A minibinder for a Lacticaseibacillus PTS EIIB protein

The starting design was an 88-residue helical minibinder that rested its third and fourth helices against a PTS EIIB type-2 domain-containing protein from Lacticaseibacillus. All structures and outcomes here were predicted by a model, and none was measured experimentally.

Target sequence: MQILTVCGAGVGTSLMEKMFAEQILSAAGINATVDNADITSATPDDYDIVLTTSTFADMLPASSATIIVQDNIMDRNALQTKLLAAVATVED

Starting design: SFLNKIKKIAKKAKKLLKKIKKKGKISKKEAEEKADIVDEKAEEAYEKFSEEGMSEDFALQDFLGDLFDLVADEDKKELFNIVMDVLN

Predicted complex (target, then binder):
């Protein structure tokens, strides 16, 4: 399972999102690799799931990856719900 | 309390900067400059919430993003643990 987090110019927020995702997946017993990238270097076709924001979702190249849009990364319950649902979809 | 969360994170982040300085990874001057930035960003986060009407979550997100940019990659996990400890 390969997951990408995407942020614009600042790396701190995208890294926080990566660390939140890693915590959620670990607590759920899901074995996944989470990478972070800026929008200019993002390669969503290399990933099963992409976590991004509404600003950057429209800027991503077309791909078959499942796109999660989460603007409020501090809402960890919403992130958990969306992330676990996406994982279930990908594994089906 | 949003203000209490910001104050706790700021205090612990400055403590981390002192630890990094004691390890010789950054100079005393750099540690003091970054500690001043932590206080500036904490004040900005409170102002965004209280004066600009930004939600607690978005003001906190901006503040934490700025803090993560202040520390080297090798120290970011310790900063994350500090943040999670305060938020939990």
């Amino acid at each position: 399972m390969q997951i990408l987090t995407v942020c614009g110019a600042g790396v701190g927020t995208s890294l926080m999102e990566k660390m939140f995702a890693e915590q959620i997946l670990s607590a759920a017993g899901i074995n996944a690799t989470v990478d972070n990238a800026d929008i200019t270097s993002a390669t969503p076709d290399d990933y099963d799931i992409v976590l991004t924001t509404s600003t950057f979702a429209d800027m991503l190249p077309a791909s078959s990856a499942t796109i999660i849009v989460q603007d409020n990364i501090m809402d960890r319950n919403a992130l958990q719900t969306k992330l676990l649902a996406a994982v279930a979809t990908v594994e089906d | 309390s949003f203000l209490n969360k910001i104050k706790k994170i700021a205090k612990k982040a400055k403590k981390l900067l002192k630890k990094i300085k004691k390890k010789g990874k950054i100079s005393k001057k750099e540690a003091e400059e970054k500690a001043d930035i932590v206080d500036e960003k904490a004040e900005e986060a409170y102002e965004k919430f209280s004066e600009e009407g930004m939600s607690e979550d978005f003001a906190l997100q901006d503040f934490l993003g700025d803090l993560f940019d202040l520390v080297a990659d090798e120290d970011k996990k310790e900063l994350f643990n500090i943040v999670m400890d305060v938020l939990n």

On binder helix 3, D57, F58, L60 and Q61 lined the target loop from D71 to M74, with D57 hydrogen-bonding to target N72 and Q61 to the backbone of target I73. Binder L64 and F68 covered target M16, and D69 hydrogen-bonded to the backbone of target G12. On helix 4, K76 met target L15, F80 met target M19 and F20, and M84 met target F20 and R76. The binder's terminal N88 hydrogen-bonded to that arginine.

Round 1 combined G65→Y and F68→G on binder helix 3 and gave a poorer predicted binder. The variant could not be placed reliably, leaving its contacts unknown. G65 had grazed target G12, T13 and M16, where a tyrosine may not fit, while glycine at 68 removed a ring from target G12 and M16.

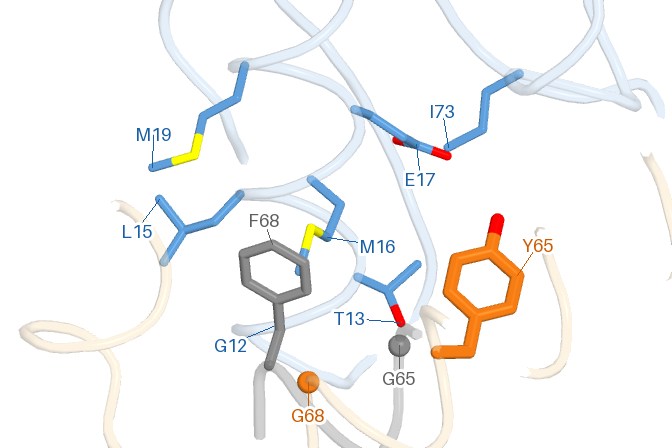
G65→Y and F68→G near target G12, T13 and M16, with old side chains gray, new ones orange and target residues blue. Dashes in these pictures mark polar contacts in a single prediction; the discussion ignores those that don't recur across predictions.

With F58→M, L60→I and F80→R, round 2 produced an about equally good predicted binder, so the start remained the working design. M58 and I60 kept their predecessors' partners. R80 left target F20, stayed against target M19 and formed a salt bridge with target E22. Contacts elsewhere came and went, and the effects may have cancelled.

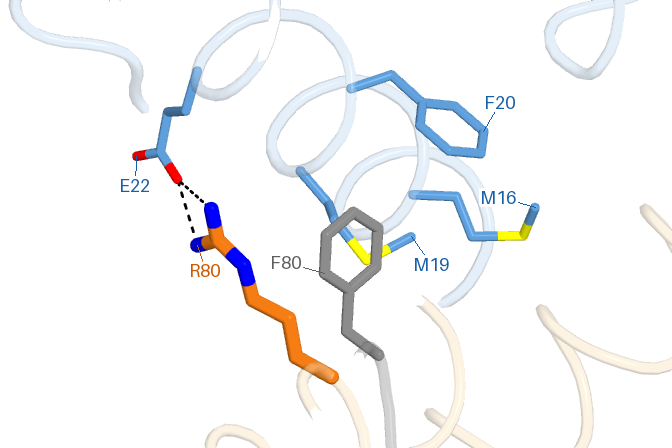
F80→R beside target M19, F20 and E22.

Round 3 introduced D57→K and L64→W, and the result was expected to be a weaker binder. No dependable pose emerged. Lysine reversed the charge of a residue that had hydrogen-bonded to target N72, and tryptophan may have been too bulky between target M16 and M74.

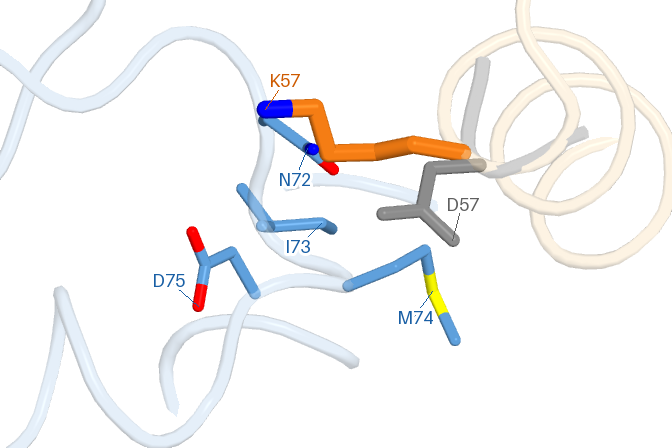
D57→K near target N72 and M74, overlaid on the working design's pose.

A poorer predicted binder also came from L60→I and M84→L in round 4. Its placement was uncertain. Since I60 had been tolerated in round 2, suspicion fell on position 84, where a branched leucine might lack methionine's reach toward target F20 and R76.

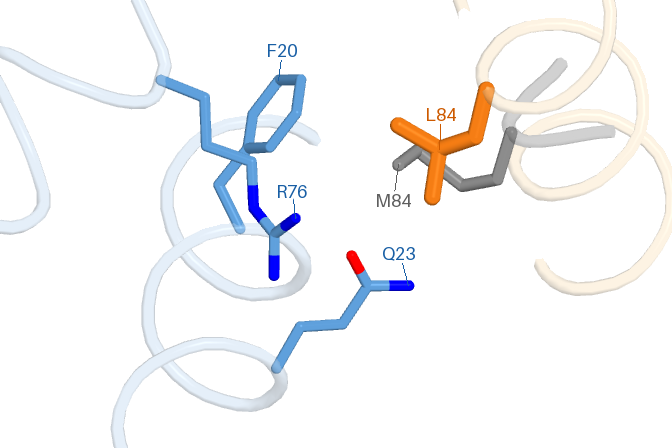
M84→L beside target F20, Q23 and R76.

In round 5, D57→M, L64→F and K77→F made what was expected to be a weaker binder, with no trustworthy pose. Methionine could hardly reproduce aspartate's hydrogen bond to target N72. The new rings may also have crowded target M16, beside position 64, or target M19, which K77 had only brushed.

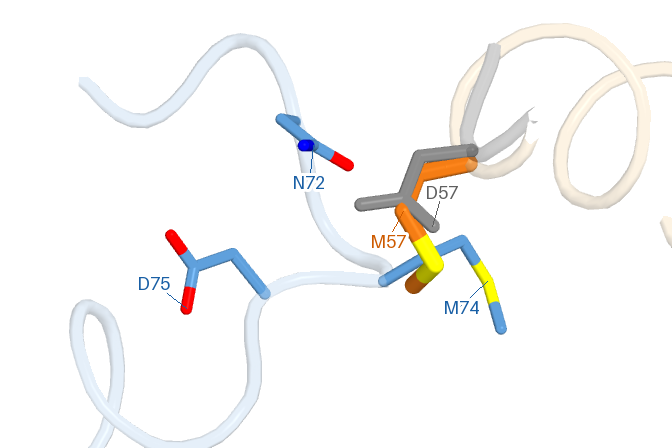
D57→M near target N72 and M74, overlaid on the working design's pose.

Round 6 paired L60→M with F80→S, yielding a better predicted binder that became the working design. M60 still lay against target M74, while the small S80 left target F20 and scarcely reached M19. Binder Q61 and D69 gained hydrogen bonds to the target backbone at D71 and V11, respectively. M84 traded target R76 for M19, and Q61 and L64 lost target M74. Removing the ring may have let the helices settle differently, but round 2 had shown several of the same shifts, and neither substitution was tested alone.

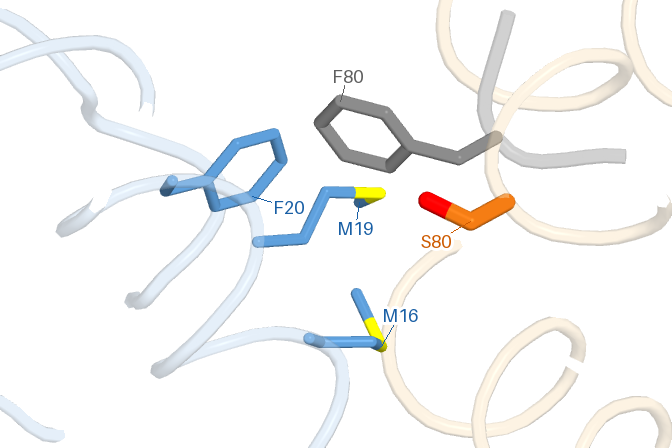
F80→S beside target M16, M19 and F20.

D57→S and F68→W, in round 7, gave a far poorer predicted binder whose position was unresolved. Serine may have been too short to reach target N72, and tryptophan too wide for the space F68 now filled against target L15 and M16.

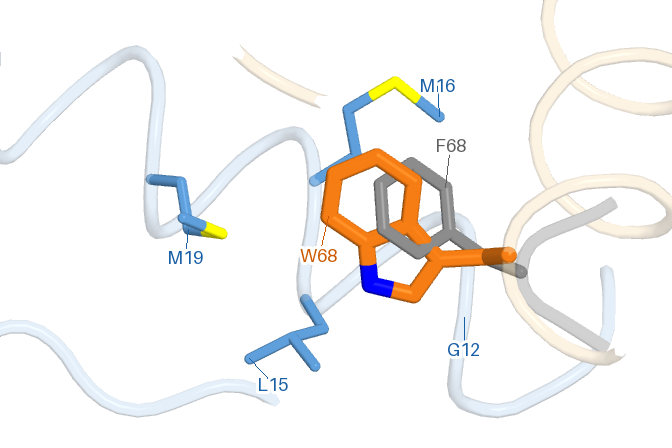
F68→W among target G12, L15, M16 and M19.

The round 8 variant, carrying Q61→W, M84→I and L87→Y, was expected to be a much weaker binder. It had no reliable pose. Glutamine's amide can both donate and accept hydrogen bonds, which suited the target backbone at D71 and I73, and tryptophan cannot do both. The other substitutions reshaped the binder's cover over target F20.

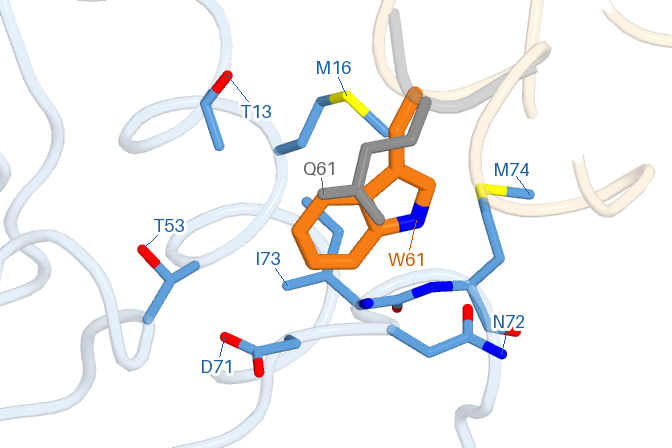
Q61→W near target D71 and I73, overlaid on the working design's pose.

Round 9 tried D57→S with L87→V and returned a far poorer predicted binder that could not be located with confidence. Both side chains became shorter, plausibly loosening the hold of position 57 on target N72 and of position 87 on target F20 and M74.

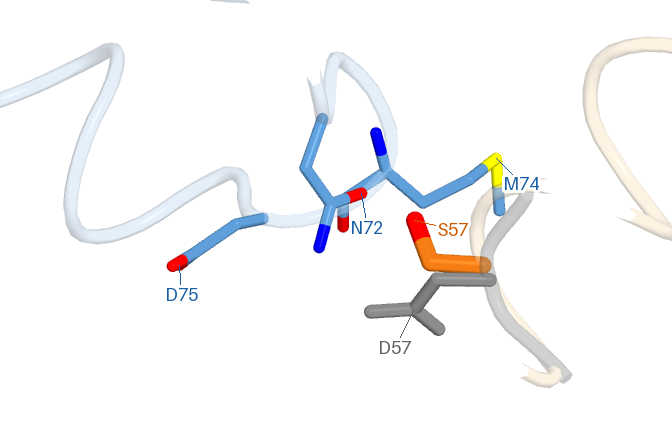
D57→S near target N72 and M74, overlaid on the working design's pose.

After Q61→F and F68→W in round 10, the design was expected to be a much weaker binder. Its contacts could not be established, but a phenyl ring has no polar group to offer the target backbone at D71 and I73. Tryptophan may again have crowded target L15 and M16.

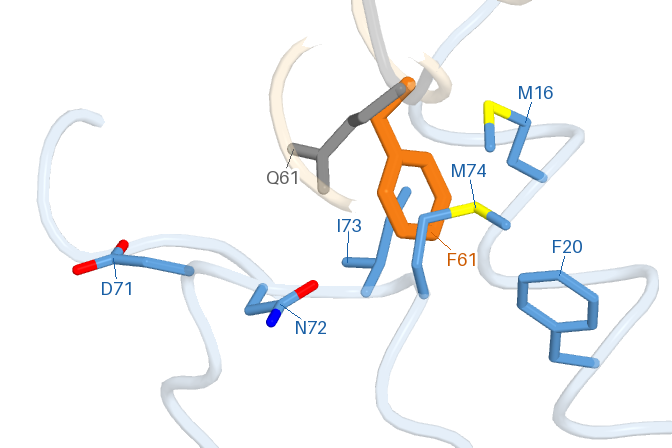
Q61→F near target D71 and I73, overlaid on the working design's pose.

Round 11 brought F68→A and L87→K, and with them a far poorer predicted binder lacking a settled pose. Alanine probably uncovered target L15 and M16, while lysine put a charge where leucine had met the hydrophobic target residues F20 and M74.

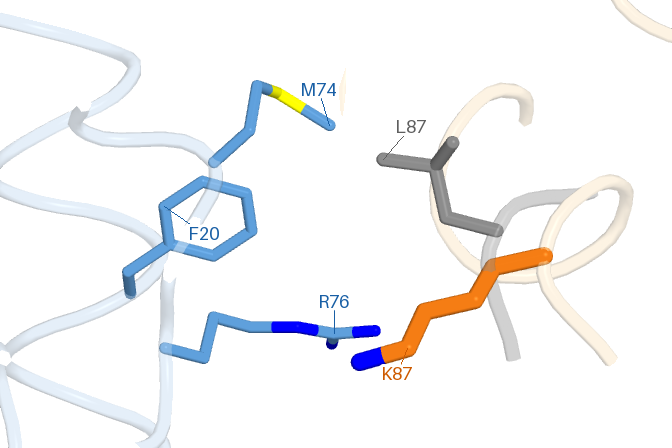
L87→K near target F20, M74 and R76, overlaid on the working design's pose.

M60→F, Q61→W and K76→F made the round 12 variant a much poorer predicted binder. Its placement was doubtful. Rigid rings replaced flexible chains beside target M74, I73 and L15, so crowding was one possible cause, and the loss of Q61's hydrogen bonds was another.

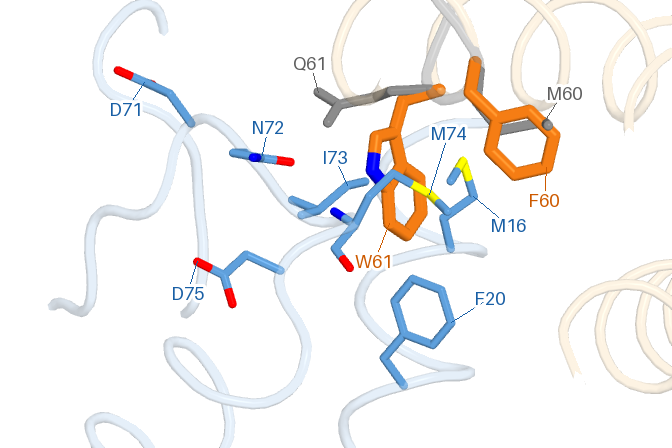
Q61→W and M60→F near target I73 and M74, overlaid on the working design's pose.

Round 13 combined D57→H, F58→R and M84→F in a design expected to be a far weaker binder. Although arginine might in principle pair with target D71, no credible pose supported that. The substitutions changed the charge facing target D71 and N72 and added bulk at target M19 and F20, and either could have hurt.

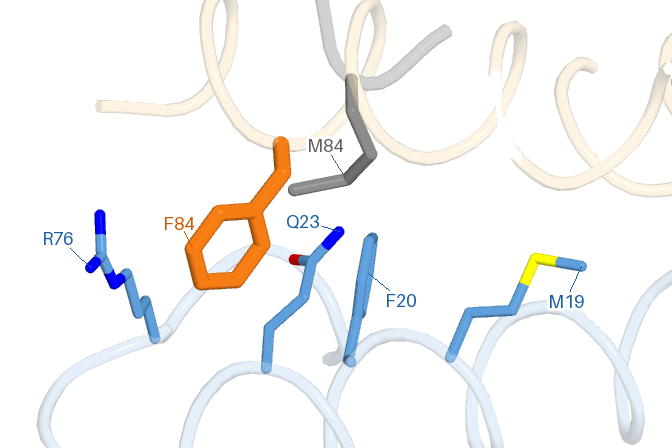
M84→F beside target M19, F20 and Q23.

In round 14, F68→V and S80→V led to a poorer predicted binder with an uncertain pose. Valine kept position 68 hydrophobic but probably could not span target L15 and M16. The effect of a branched residue at 80, near target M19, could not be separated out.

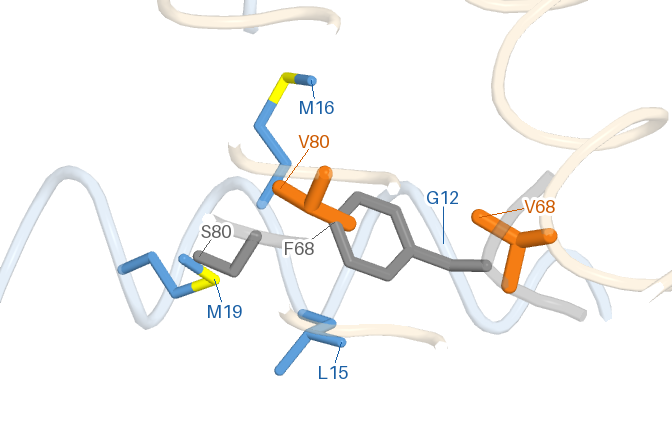
F68→V and S80→V near target L15, M16 and M19.

Round 15, with L64→M, L87→F and N88→R, produced a far poorer predicted binder and no clear placement. Arginine replaced a hydrogen-bond partner of target R76 with a like charge, suggesting repulsion. The leucines may also have fitted target M16, F20 and M74 better than their replacements.

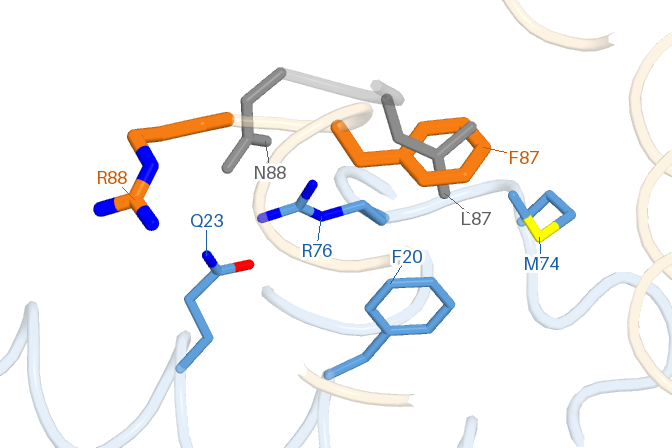
L87→F and N88→R near target F20, M74 and R76.

F58→Y, G65→H and S80→I followed in round 16, and the variant was expected to be a much weaker binder. Its pose was unreliable. As in round 1, a large residue replaced the glycine facing target G12, T13 and M16, possibly holding helix 3 away. Isoleucine also added bulk near target M19.

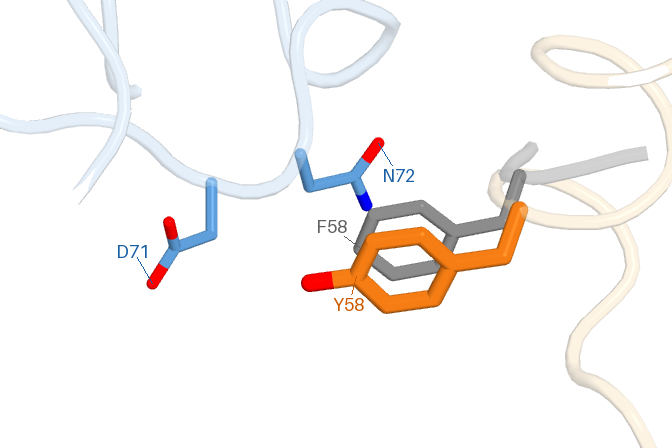
F58→Y beside target D71 and N72.

Round 17 introduced A35→K, F58→Y and K76→P, giving a far better predicted binder that became the working design. Y58 kept the contact with target D71 and N72, P76 kept that with target L15, and position 35 on helix 2 made no lasting target contact before or after. Binder F68 and S80 now both pressed against target M19. Proline near the start of helix 4 may have steadied a useful backbone shape, but the contacts did not explain so large a gain or single out a substitution. The result did suggest that Y58 had not been the problem in round 16.

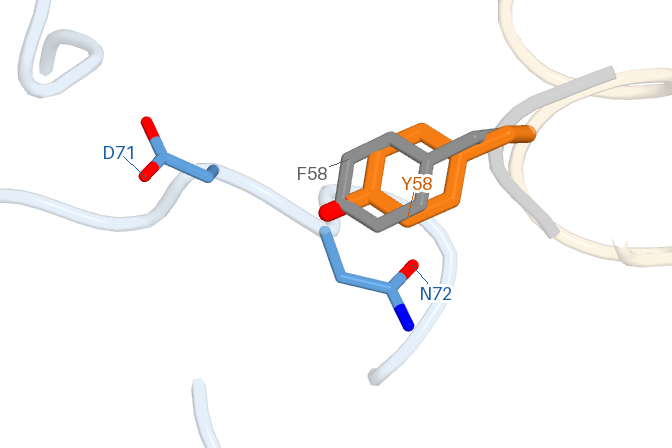
F58→Y against target D71 and N72.

With M60→L and L87→Y, the round 18 variant was expected to be a far weaker binder and was not kept. L60 only skimmed target M74, and Y87 held target M74 but lost F20. Binder D57 also lost target M74, while Q61 lost target M16 and its hydrogen bond to target D71. New hydrogen bonds from binder S80 and N81 to target Q23, and L64's return to target M74, apparently did not compensate.

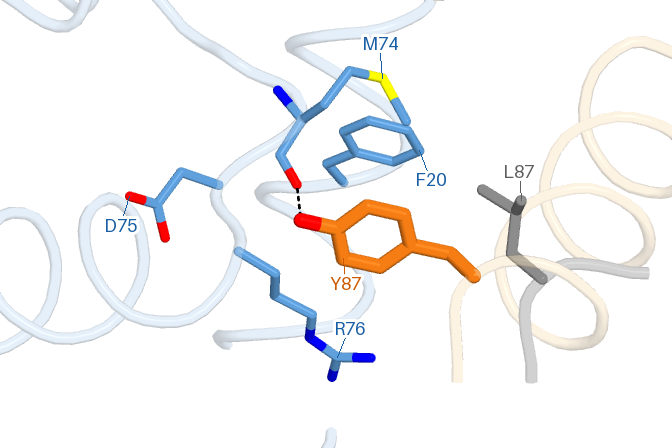
L87→Y beside target F20, M74 and R76.

The round 17 design was the best overall, a far better predicted binder than the start, with a confidently modelled interface. It carried L60→M and F80→S from round 6, plus A35→K, F58→Y and K76→P.

Final design: SFLNKIKKIAKKAKKLLKKIKKKGKISKKEAEEKKDIVDEKAEEAYEKFSEEGMSEDYAMQDFLGDLFDLVADEDPKELSNIVMDVLN

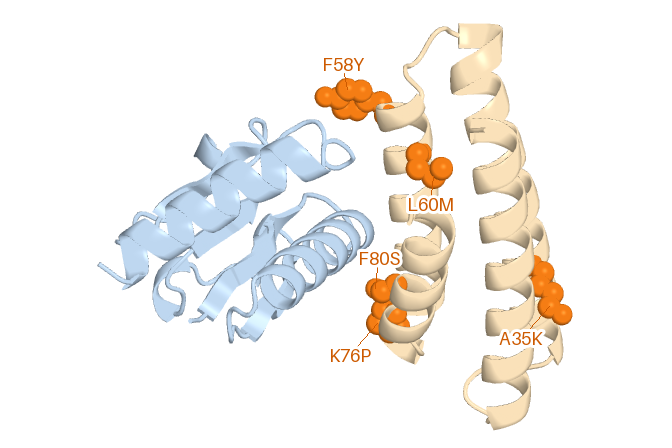
The final complex, with the target pale blue, the binder pale orange and side chains that differ from the start as orange spheres.

Because substitutions always came in groups, the lessons for single positions were inferences. Along the target loop from D71 to M74, the predictions favored hydrogen bonding from binder D57 and Q61, an aromatic residue at 58 and a flexible methionine at 60. Over the target's hydrophobic L15, M16, M19 and F20, they favored keeping binder L64, F68, M84 and L87, with V83 alongside, a small serine at 80 and proline at 76. At the edges, binder D69 held the target backbone at V11 and G12, and a neutral N88 met target R76. The predictions went against designs that put bulk at binder position 65, gave 61 a ring, replaced D57, resized or reshaped 64, 68, 84 or 87, or placed a positive charge at 87 or 88.